Matching a mixed greasy and charged helical surface on ribosomal protein L17

The chemical problem at this site is one of mixed character. The target offers a helical surface on which greasy side chains lie among charged ones of both signs, so a binder has to bury oil against oil without stranding a charge or setting it beside its like. The target is 50S ribosomal protein L17 from Holosporaceae, a protein of the large ribosomal subunit, and the sequence used may be only one domain of it.

Target sequence: MRHKQNKSKLNMKGGHRKSLFMNLSKSLIKTISDDKKIKTTLAKAKAFKPKVERMITTMKGFDSDEKIASVRRAVSFFGDKEFVMKHISLVSDKYKDRNGGYTRIIKLPRRKSDGSKMCFVELV

The binder is a 65-residue minibinder built from short helices.

Starting design: QPEALELFLDMAAKKKITKAEARELGAIFFGDDFDKAVESLKRSGETDKSQMEFLEIFLAAESQQ

In silico complex, binder last:
């Protein structure tokens, strides 16, 4: 019914798009403890992958002389002090010896209901 | 809250966080309540055993460098 106005909905404010990618990034990082995957559309995965990888690089600073600045940046991005407190050390330990490439996209068959390209995203 | 402070102290000890770093991180994670919580534990004349254990964990985390 409102197909043309769906395009105007897709023109989301930057703050709403940041919240979407922040929530996806939180969901992905939470899998560090249980080796699970998140399932999403390929379009969303491609859009959020560089953002979450940048944040993982920031959280790695927890093992450096910039420990405090790394924590401040992570809290600012996630808006969630408890999430950062619980995960920043786990992230920094896991990726201590890796520089980049922290996530993997695994393509899935199209969803039959609407034909969307689907994928899993997991931490490497 | 006691569970959150315990988690912080455990992480601080495992990561060999200095006393100065622990106070800055505590301020970030708990705000102004962190210093008040630590001061309240120090001022308590009749702290229970679990409160004393928290204080010892905090002090041990601060002393490691």
């Amino acid at each position: 019914m409102r197909h043309k106005q769906n395009k105007s909905k897709l023109n989301m404010k930057g703050g709403h798009r940041k919240s979407l990618f922040m929530n996806l990034s939180k969901s992905l990082i939470k899998t560090i403890s249980d080796d699970k995957k998140i399932k999403t559309t390929l379009a969303k995965a491609k859009a959020f992958k560089p953002k979450v990888e940048r944040m993982i690089t920031t959280m790695k600073g927890f093992d450096s002389d910039e420990k405090i600045a790394s924590v401040r940046r992570a809290v600012s991005f996630f808006g969630d002090k408890e999430f950062v407190m619980k995960h920043i050390s786990l992230v920094s330990d896991k990726y201590k010896d890796r520089n980049g490439g922290y996530t993997r996209i695994i393509k899935l068959p199209r969803r039959k209901s609407d034909g969307s390209k689907m994928c899993f995203v997991e931490l490497v | 809250q006691p569970e959150a402070l315990e988690l912080f102290l455990d992480m601080a000890a495992k990561k060999k966080i200095t006393k100065a770093e622990a106070r800055e991180l505590g301020a970030i994670f708990f705000g102004d309540d962190f210093d008040k919580a630590v001061e309240s534990l120090k001022r308590s004349g009749e702290t229970d055993k679990s409160q004393m254990e928290f204080l010892e964990i905090f002090l041990a985390a601060e002393s490691q460098q």

On the target, Phe62, Ile68, Val71, Val75, Val84 and Met85 supply the greasy part of the site. Around them stand the acids Asp63, Glu82 and Asp93 and the bases Lys67, Arg72, Lys81 and Lys86. The starting binder meets this surface with two helices. In helix 1, Met11 and Lys15 lie against target Phe62, and Lys15 also forms salt bridges with target Asp63 and Asp93. In helix 2, Glu21 rests on target Lys67, while Glu24, Leu25, Ile28 and Phe29 cover the stretch from Ile68 to Met85. Structures and binding effects alike are computed here, not measured, and may be wrong.

1. The first variant carries a single swap in helix 1 of the binder, Phe8 to Ile. Computed binding goes down, and the starting design remains the best design so far. Phe8 has only a marginal contact with target Met85, and with Ile8 the model settles on no reliable placement. The loss may reflect the smaller, non-aromatic side chain, but without a trustworthy pose the contacts cannot confirm it.

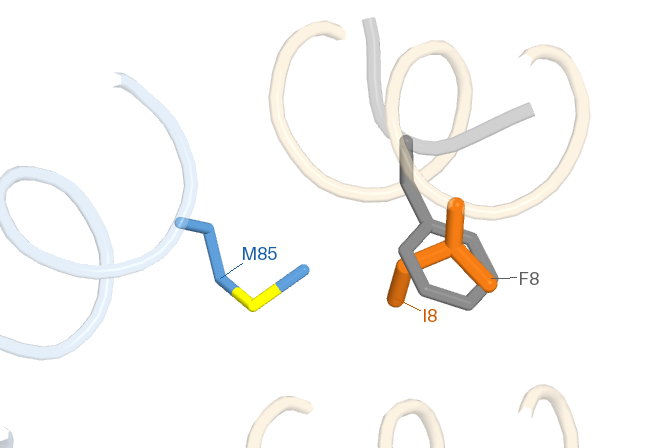
Close-up of Phe8 to Ile, with the old side chain in gray, the new one in orange and target Met85 in blue. Here and below, any dashes link polar atoms that lie close in one sampled model; the text follows the consensus of the predictions, so the two can differ.

2. The next variant has one swap near the start of helix 1, Ala4 to Asn. Computed binding goes up, and this becomes the best design so far. Ala4 hardly reaches target Met85, whereas Asn4 rests firmly against it. A likely reason is size: Asn extends further than Ala and can cover more of the methionine.

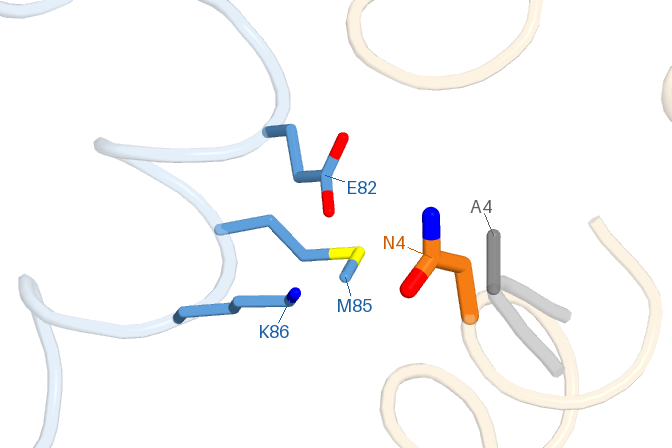
Close-up of Ala4 to Asn, with target residues Glu82, Met85 and Lys86.

3. Two swaps in helix 1 come together here, Asn4 to Lys and Met11 to Tyr. Computed binding goes down by a large margin, so the design with Asn4 is kept. Before the change, Asn4 covers target Met85 and Met11 covers target Phe62. Afterwards neither new side chain has a dependable position in the model. The contacts therefore do not explain the drop, and the pair cannot be separated.

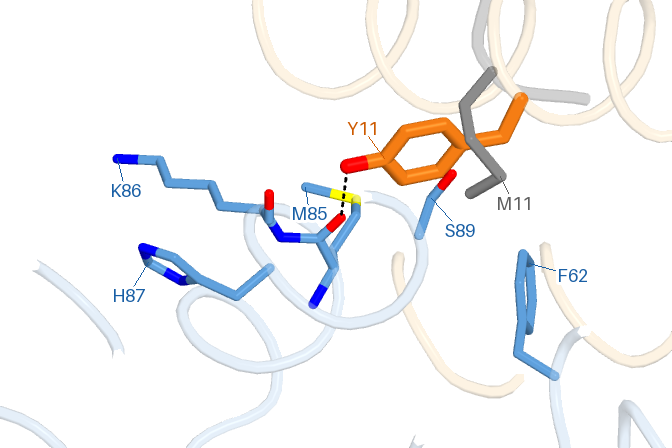
Close-up of Met11 to Tyr, with target residues Phe62, Met85, Lys86, His87 and Ser89.

4. This variant again alters helix 1 twice, with Leu7 to Trp and Ala13 to Ile. Computed binding goes up, and both swaps are carried forward. Leu7 only grazes target Met85 and Lys86; Trp7 lies against both and hydrogen-bonds to the backbone of Met85. Residue 13 has no steady target contact before or after. Asn4 gains a hydrogen bond to target Lys86 and Met11 a contact with Ser89, while Phe29 gives up Lys81. The larger aromatic surface of Trp7 probably helps, though the pairing with Ile13 leaves its share unproven.

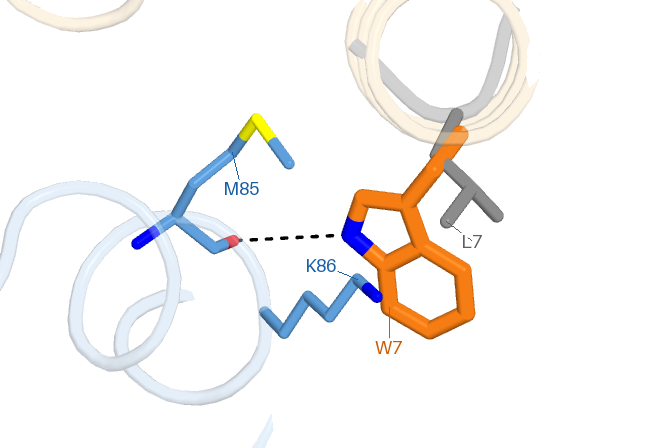
Close-up of Leu7 to Trp, with target residues Met85 and Lys86.

5. One swap in each contacting helix makes up this variant, Lys15 to Asn and Ile28 to Trp. Computed binding goes down, and the best design so far is unchanged. Asn15 still touches target Phe62 and hydrogen-bonds to Ser89 and to the backbone of Met85, but the salt bridges of Lys15 with Asp63 and Asp93 are gone. Trp28 moves from Val71 and Arg72 to Arg72 and Val75. The whole pose shifts, and Asn4 loses its contacts with Glu82, Met85 and Lys86. Losing the positive charge between two acids is a plausible cost, but Trp28 may share the blame.

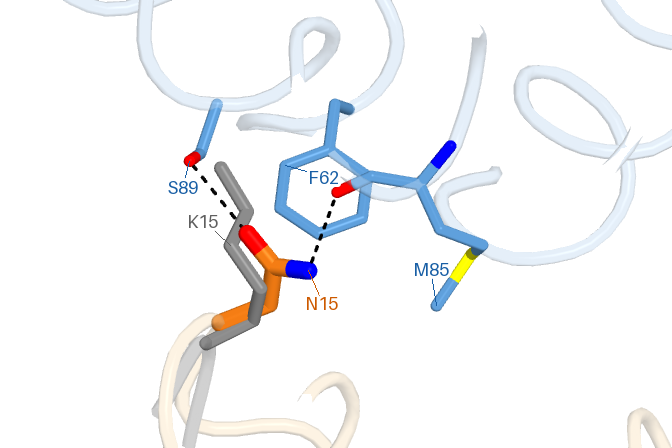
Close-up of Lys15 to Asn, the old binder laid onto the new pose, with target residues Phe62, Met85 and Ser89.

6. Position 15 changes again, now in company with position 4: the swaps are Asn4 to Lys and Lys15 to Glu. Computed binding goes down, and neither swap is kept. Lys4 forms a salt bridge with target Glu82 but gives up Met85 and the hydrogen bond to Lys86. Glu15 still rests on Phe62, and now on Ser89 too, yet its negative charge sits close to target Asp63 and Asp93. Repulsion between like charges probably contributes, although the two swaps are not tested apart.

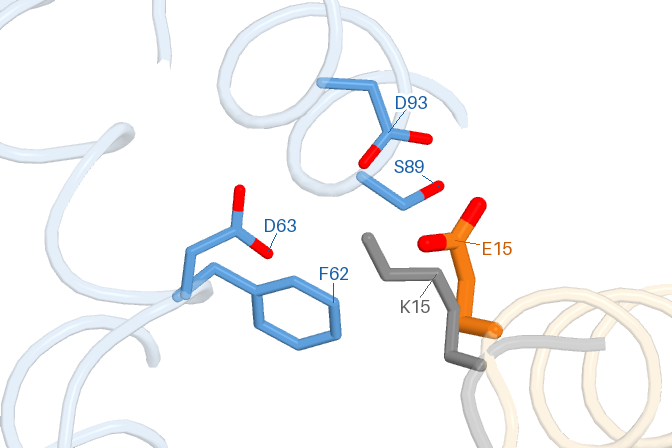
Close-up of Lys15 to Glu, with target residues Phe62, Asp63, Ser89 and Asp93.

7. Three neighbouring positions in helix 2 change at once: Glu21 to Phe, Glu24 to Asp and Leu25 to Met. Computed binding goes down by a large margin, and the best design so far stands. The originals hold a continuous patch, with Glu21 on target Lys67, Glu24 on Ile68 and in a salt bridge with Arg72, and Leu25 on Phe62, Ile68 and Val71. The model finds no reliable position for any of the replacements. Which of the three does the damage, and how, remains open.

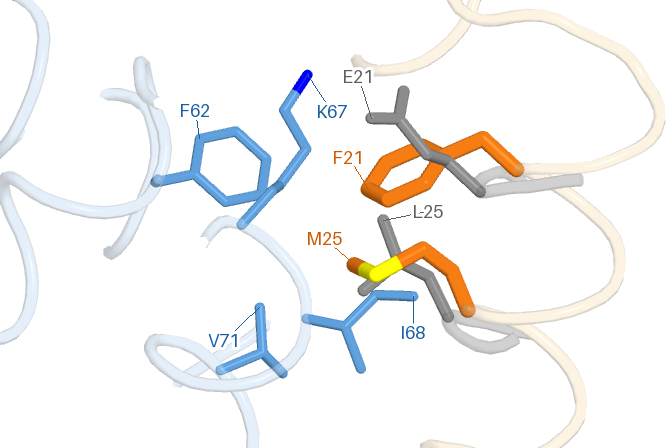
Close-up of Leu25 to Met and Glu21 to Phe, with target residues Phe62, Lys67, Ile68 and Val71.

8. Here the loop between helices 1 and 2 takes the swap Ile17 to Phe, joined by Glu53 to Arg in helix 4. Computed binding goes up, and the pair enters the best design so far. Ile17 touches target Phe62; Phe17 touches Phe62 and Lys67. Residue 53 has no steady target contact either way. Elsewhere, Lys14 gains a salt bridge with Asp93, and Leu25 exchanges Phe62 for Lys67. The broader aromatic side chain at 17 is a reasonable source of the gain, but Arg53 cannot be excluded.

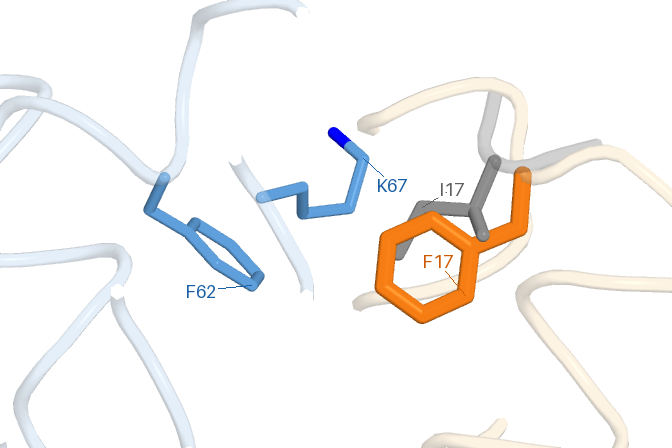
Close-up of Ile17 to Phe, with target residues Phe62 and Lys67.

9. Two phenylalanines change in this variant, Phe8 to Met and Phe30 to Tyr. Computed binding goes down by a large margin, and both phenylalanines stay. Each of them lies against target Met85. Met8 keeps only a faint touch there, Tyr30 has no steady contact, and Trp7 loses its hydrogen bond to the Met85 backbone. New contacts from Glu21 and Ile28 do not make up the difference. Weaker aromatic cover over Met85 is the likeliest reason, with the two swaps sharing it in unknown proportion.

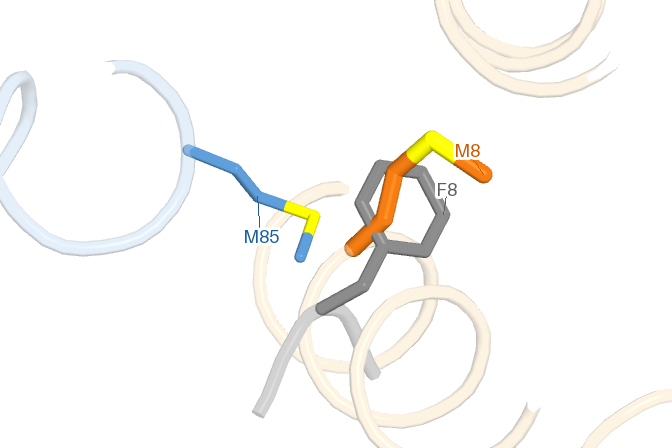
Close-up of Phe8 to Met, with target Met85.

10. A single swap in helix 1 follows, Lys14 to Tyr. Computed binding stays about the same, and the best design so far is retained. Lys14 forms a salt bridge with target Asp93, whereas Tyr14 hydrogen-bonds to that residue and rests against it. Glu3 also gains a salt bridge with Lys86. One polar partnership with Asp93 seems to stand in for another, which would fit the level result.

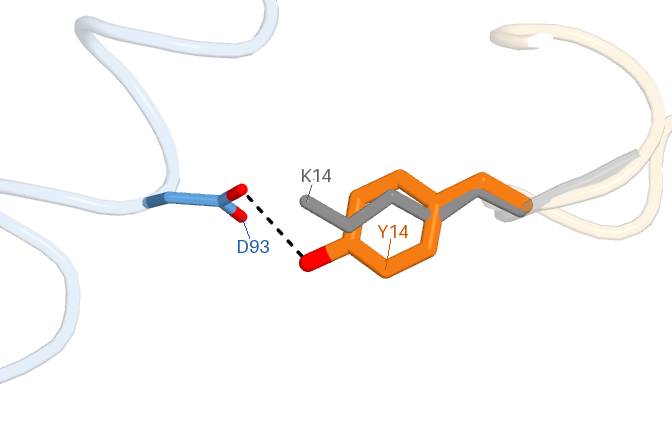
Close-up of Lys14 to Tyr, with target Asp93.

11. This variant combines Lys15 to Phe in helix 1 with Phe17 to Tyr in the loop. Computed binding goes down by a large margin, and neither swap is kept. Phe15 lies on target Ser89 and Asp93 but leaves Phe62 and cannot form the salt bridges that Lys15 makes with Asp63 and Asp93. Tyr17 keeps Phe62 and loses Lys67. Met11 and Lys14 also lose contacts. An uncharged side chain facing two acids is a probable weakness, though Tyr17 may add to it.

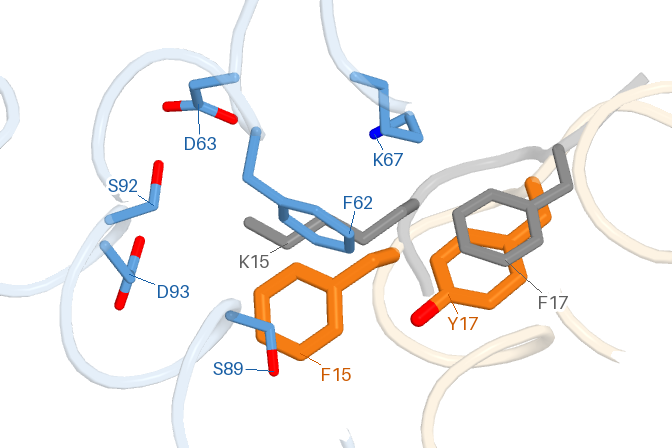
Close-up of Lys15 to Phe and Phe17 to Tyr, with target residues Phe62, Asp63, Lys67, Ser89, Ser92 and Asp93.

12. The swaps here are Phe17 to Leu in the loop and Leu25 to Tyr in helix 2. Computed binding goes down by a large margin, so the best design so far is unaltered. In that design Phe17 covers target Phe62 and Lys67, and Leu25 covers Lys67, Ile68 and Val71. Neither replacement is placed reliably by the model, so the contacts give no explanation and the two effects stay entangled.

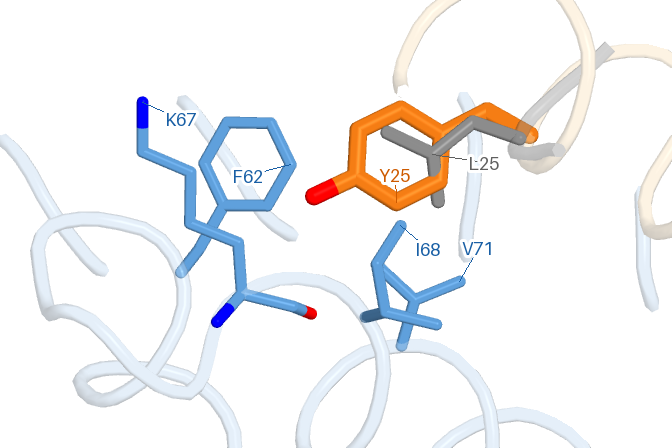
Close-up of Leu25 to Tyr, with target residues Phe62, Lys67, Ile68 and Val71.

13. Helix 2 receives one swap, Glu21 to Arg. Computed binding goes down by a large margin, and Glu21 stays. Arg21 still lies against target Lys67 and even adds Ile68, so contact alone does not account for the fall. Trp7, Met11 and Lys14 each lose a contact elsewhere. The simplest inference is charge: Arg21 brings a positive group to a positive lysine, where Glu21 brings a negative one.

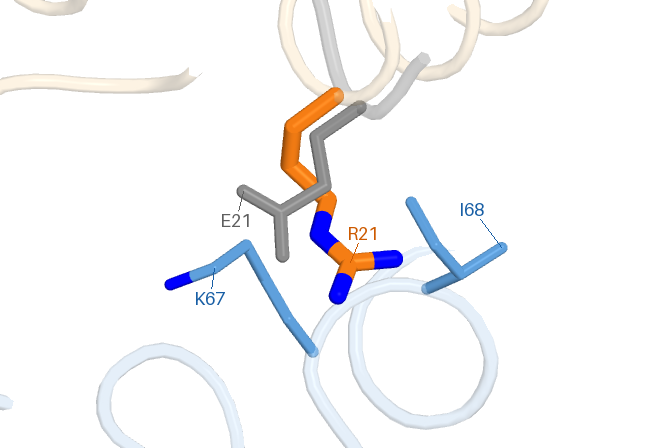
Close-up of Glu21 to Arg, with target residues Lys67 and Ile68.

14. Now Lys14 to Asn and Glu21 to Tyr are made together. Computed binding goes down by a large margin, and the variant is set aside. Asn14 has no steady target contact where Lys14 has its salt bridge with Asp93. Tyr21 gives up Lys67 for a slight touch on Ile68, and Trp7 again loses its hydrogen bond to the Met85 backbone. Poorer cover of Lys67 may matter, but the variant does not isolate it from the change at 14.

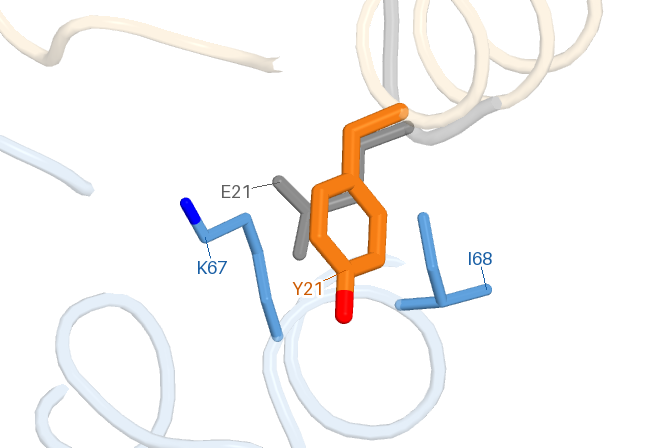
Close-up of Glu21 to Tyr, with target residues Lys67 and Ile68.

15. Three swaps in three helices form this variant: Trp7 to Ile, Glu21 to Val and Val38 to Leu. Computed binding goes up, and all three join the best design so far. Ile7 keeps the contacts with target Met85 and Lys86 but not the hydrogen bond to the Met85 backbone. Val21 still rests on Lys67, and Ile28 regains Val71. Residue 38 has no steady target contact in either form. The contacts do not show where the gain comes from; they suggest only that greasy cover at 7 and 21 can suffice in this combination.

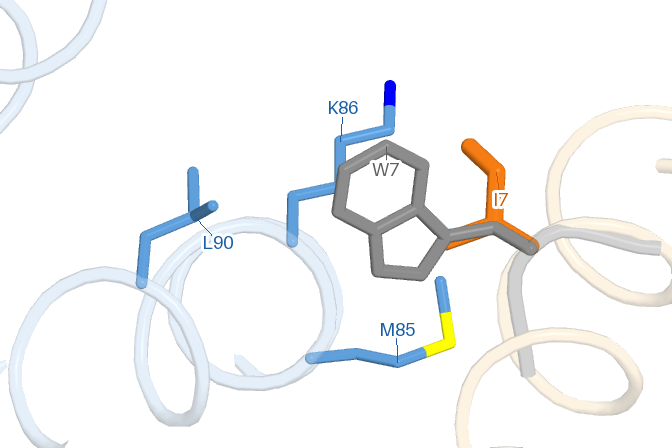
Close-up of Trp7 to Ile, with target residues Met85, Lys86 and Leu90.

16. On this new background, Lys14 to Tyr is tried alone once more. Computed binding stays about the same, and Lys14 remains. Neither Lys14 nor Tyr14 has a steady target contact in these models, which fits the absence of any clear effect.

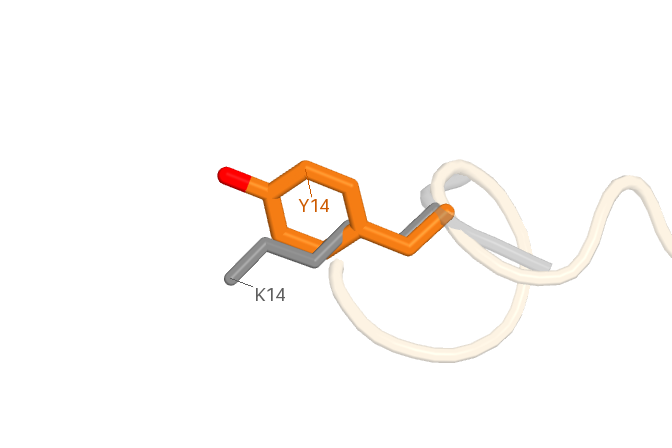
Close-up of Lys14 to Tyr, where no target residue is close enough to be drawn.

17. The same swap, Lys14 to Tyr, is now joined by Ala20 to Arg in helix 2. Computed binding stays about the same, and the best design so far is not replaced. Tyr14 this time hydrogen-bonds to target Asp93 and rests on it, while residue 20 has no steady contact before or after. The added contact at Asp93 brings no visible gain, and the model does not show why.

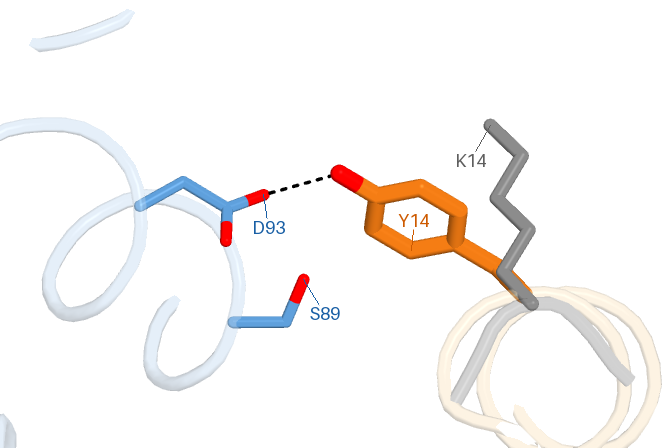
Close-up of Lys14 to Tyr, with target residues Ser89 and Asp93.

The overall best is therefore the variant of the fifteenth paragraph. It differs from the start by Asn4, Ile7, Ile13, Phe17, Val21, Leu38 and Arg53, and its computed binding is far above that of the starting design.

Final design: QPENLEIFLDMAIKKKFTKAVARELGAIFFGDDFDKALESLKRSGETDKSQMRFLEIFLAAESQQ

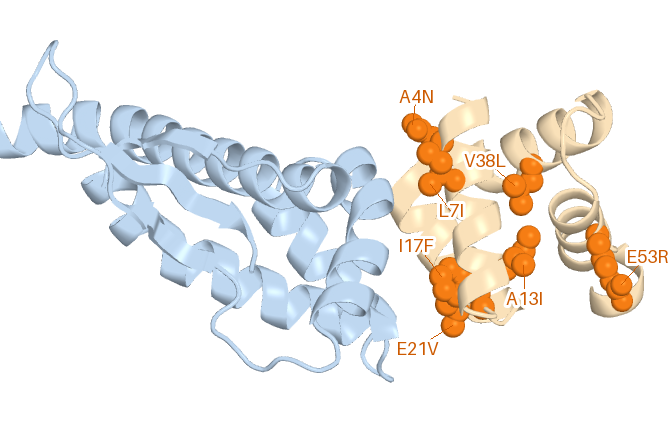
The whole final complex, target in pale blue and binder in pale orange, with side chains that differ from the start as orange spheres.

What this target wants from a binder, as far as the predictions go, is greasy cover with charge placed sparingly. Around target Met85 they favor Phe at position 8, where Ile alone lowers computed binding and Met does so alongside a change at 30. Asn at 4 is favored over Ala, and Lys there appears only in combinations that fall. Position 7 accepts Trp or Ile, so greasy contact seems to matter more than one exact shape.

Near target Phe62, Asp63 and Asp93, the predictions favor Lys at 15. Asn, Glu and Phe all accompany losses, each alongside another swap, so avoiding a negative or uncharged residue is a well-supported guess rather than a proven rule. Phe at 17 is likewise favored over Ile, Leu and Tyr, but never in isolation. Position 14 tolerates Lys or Tyr.

Against target Lys67, position 21 should not be Arg, the clearest single warning in helix 2. Glu serves, and Val belongs to the best combination, while Phe and Tyr occur only in variants that fall. Leu25, Ile28 and Phe29 carry the greasy stretch from Ile68 to Met85. Replacements at 25 and 28 appear only in losing combinations, and Phe29 is never varied, so keeping all three is the cautious choice.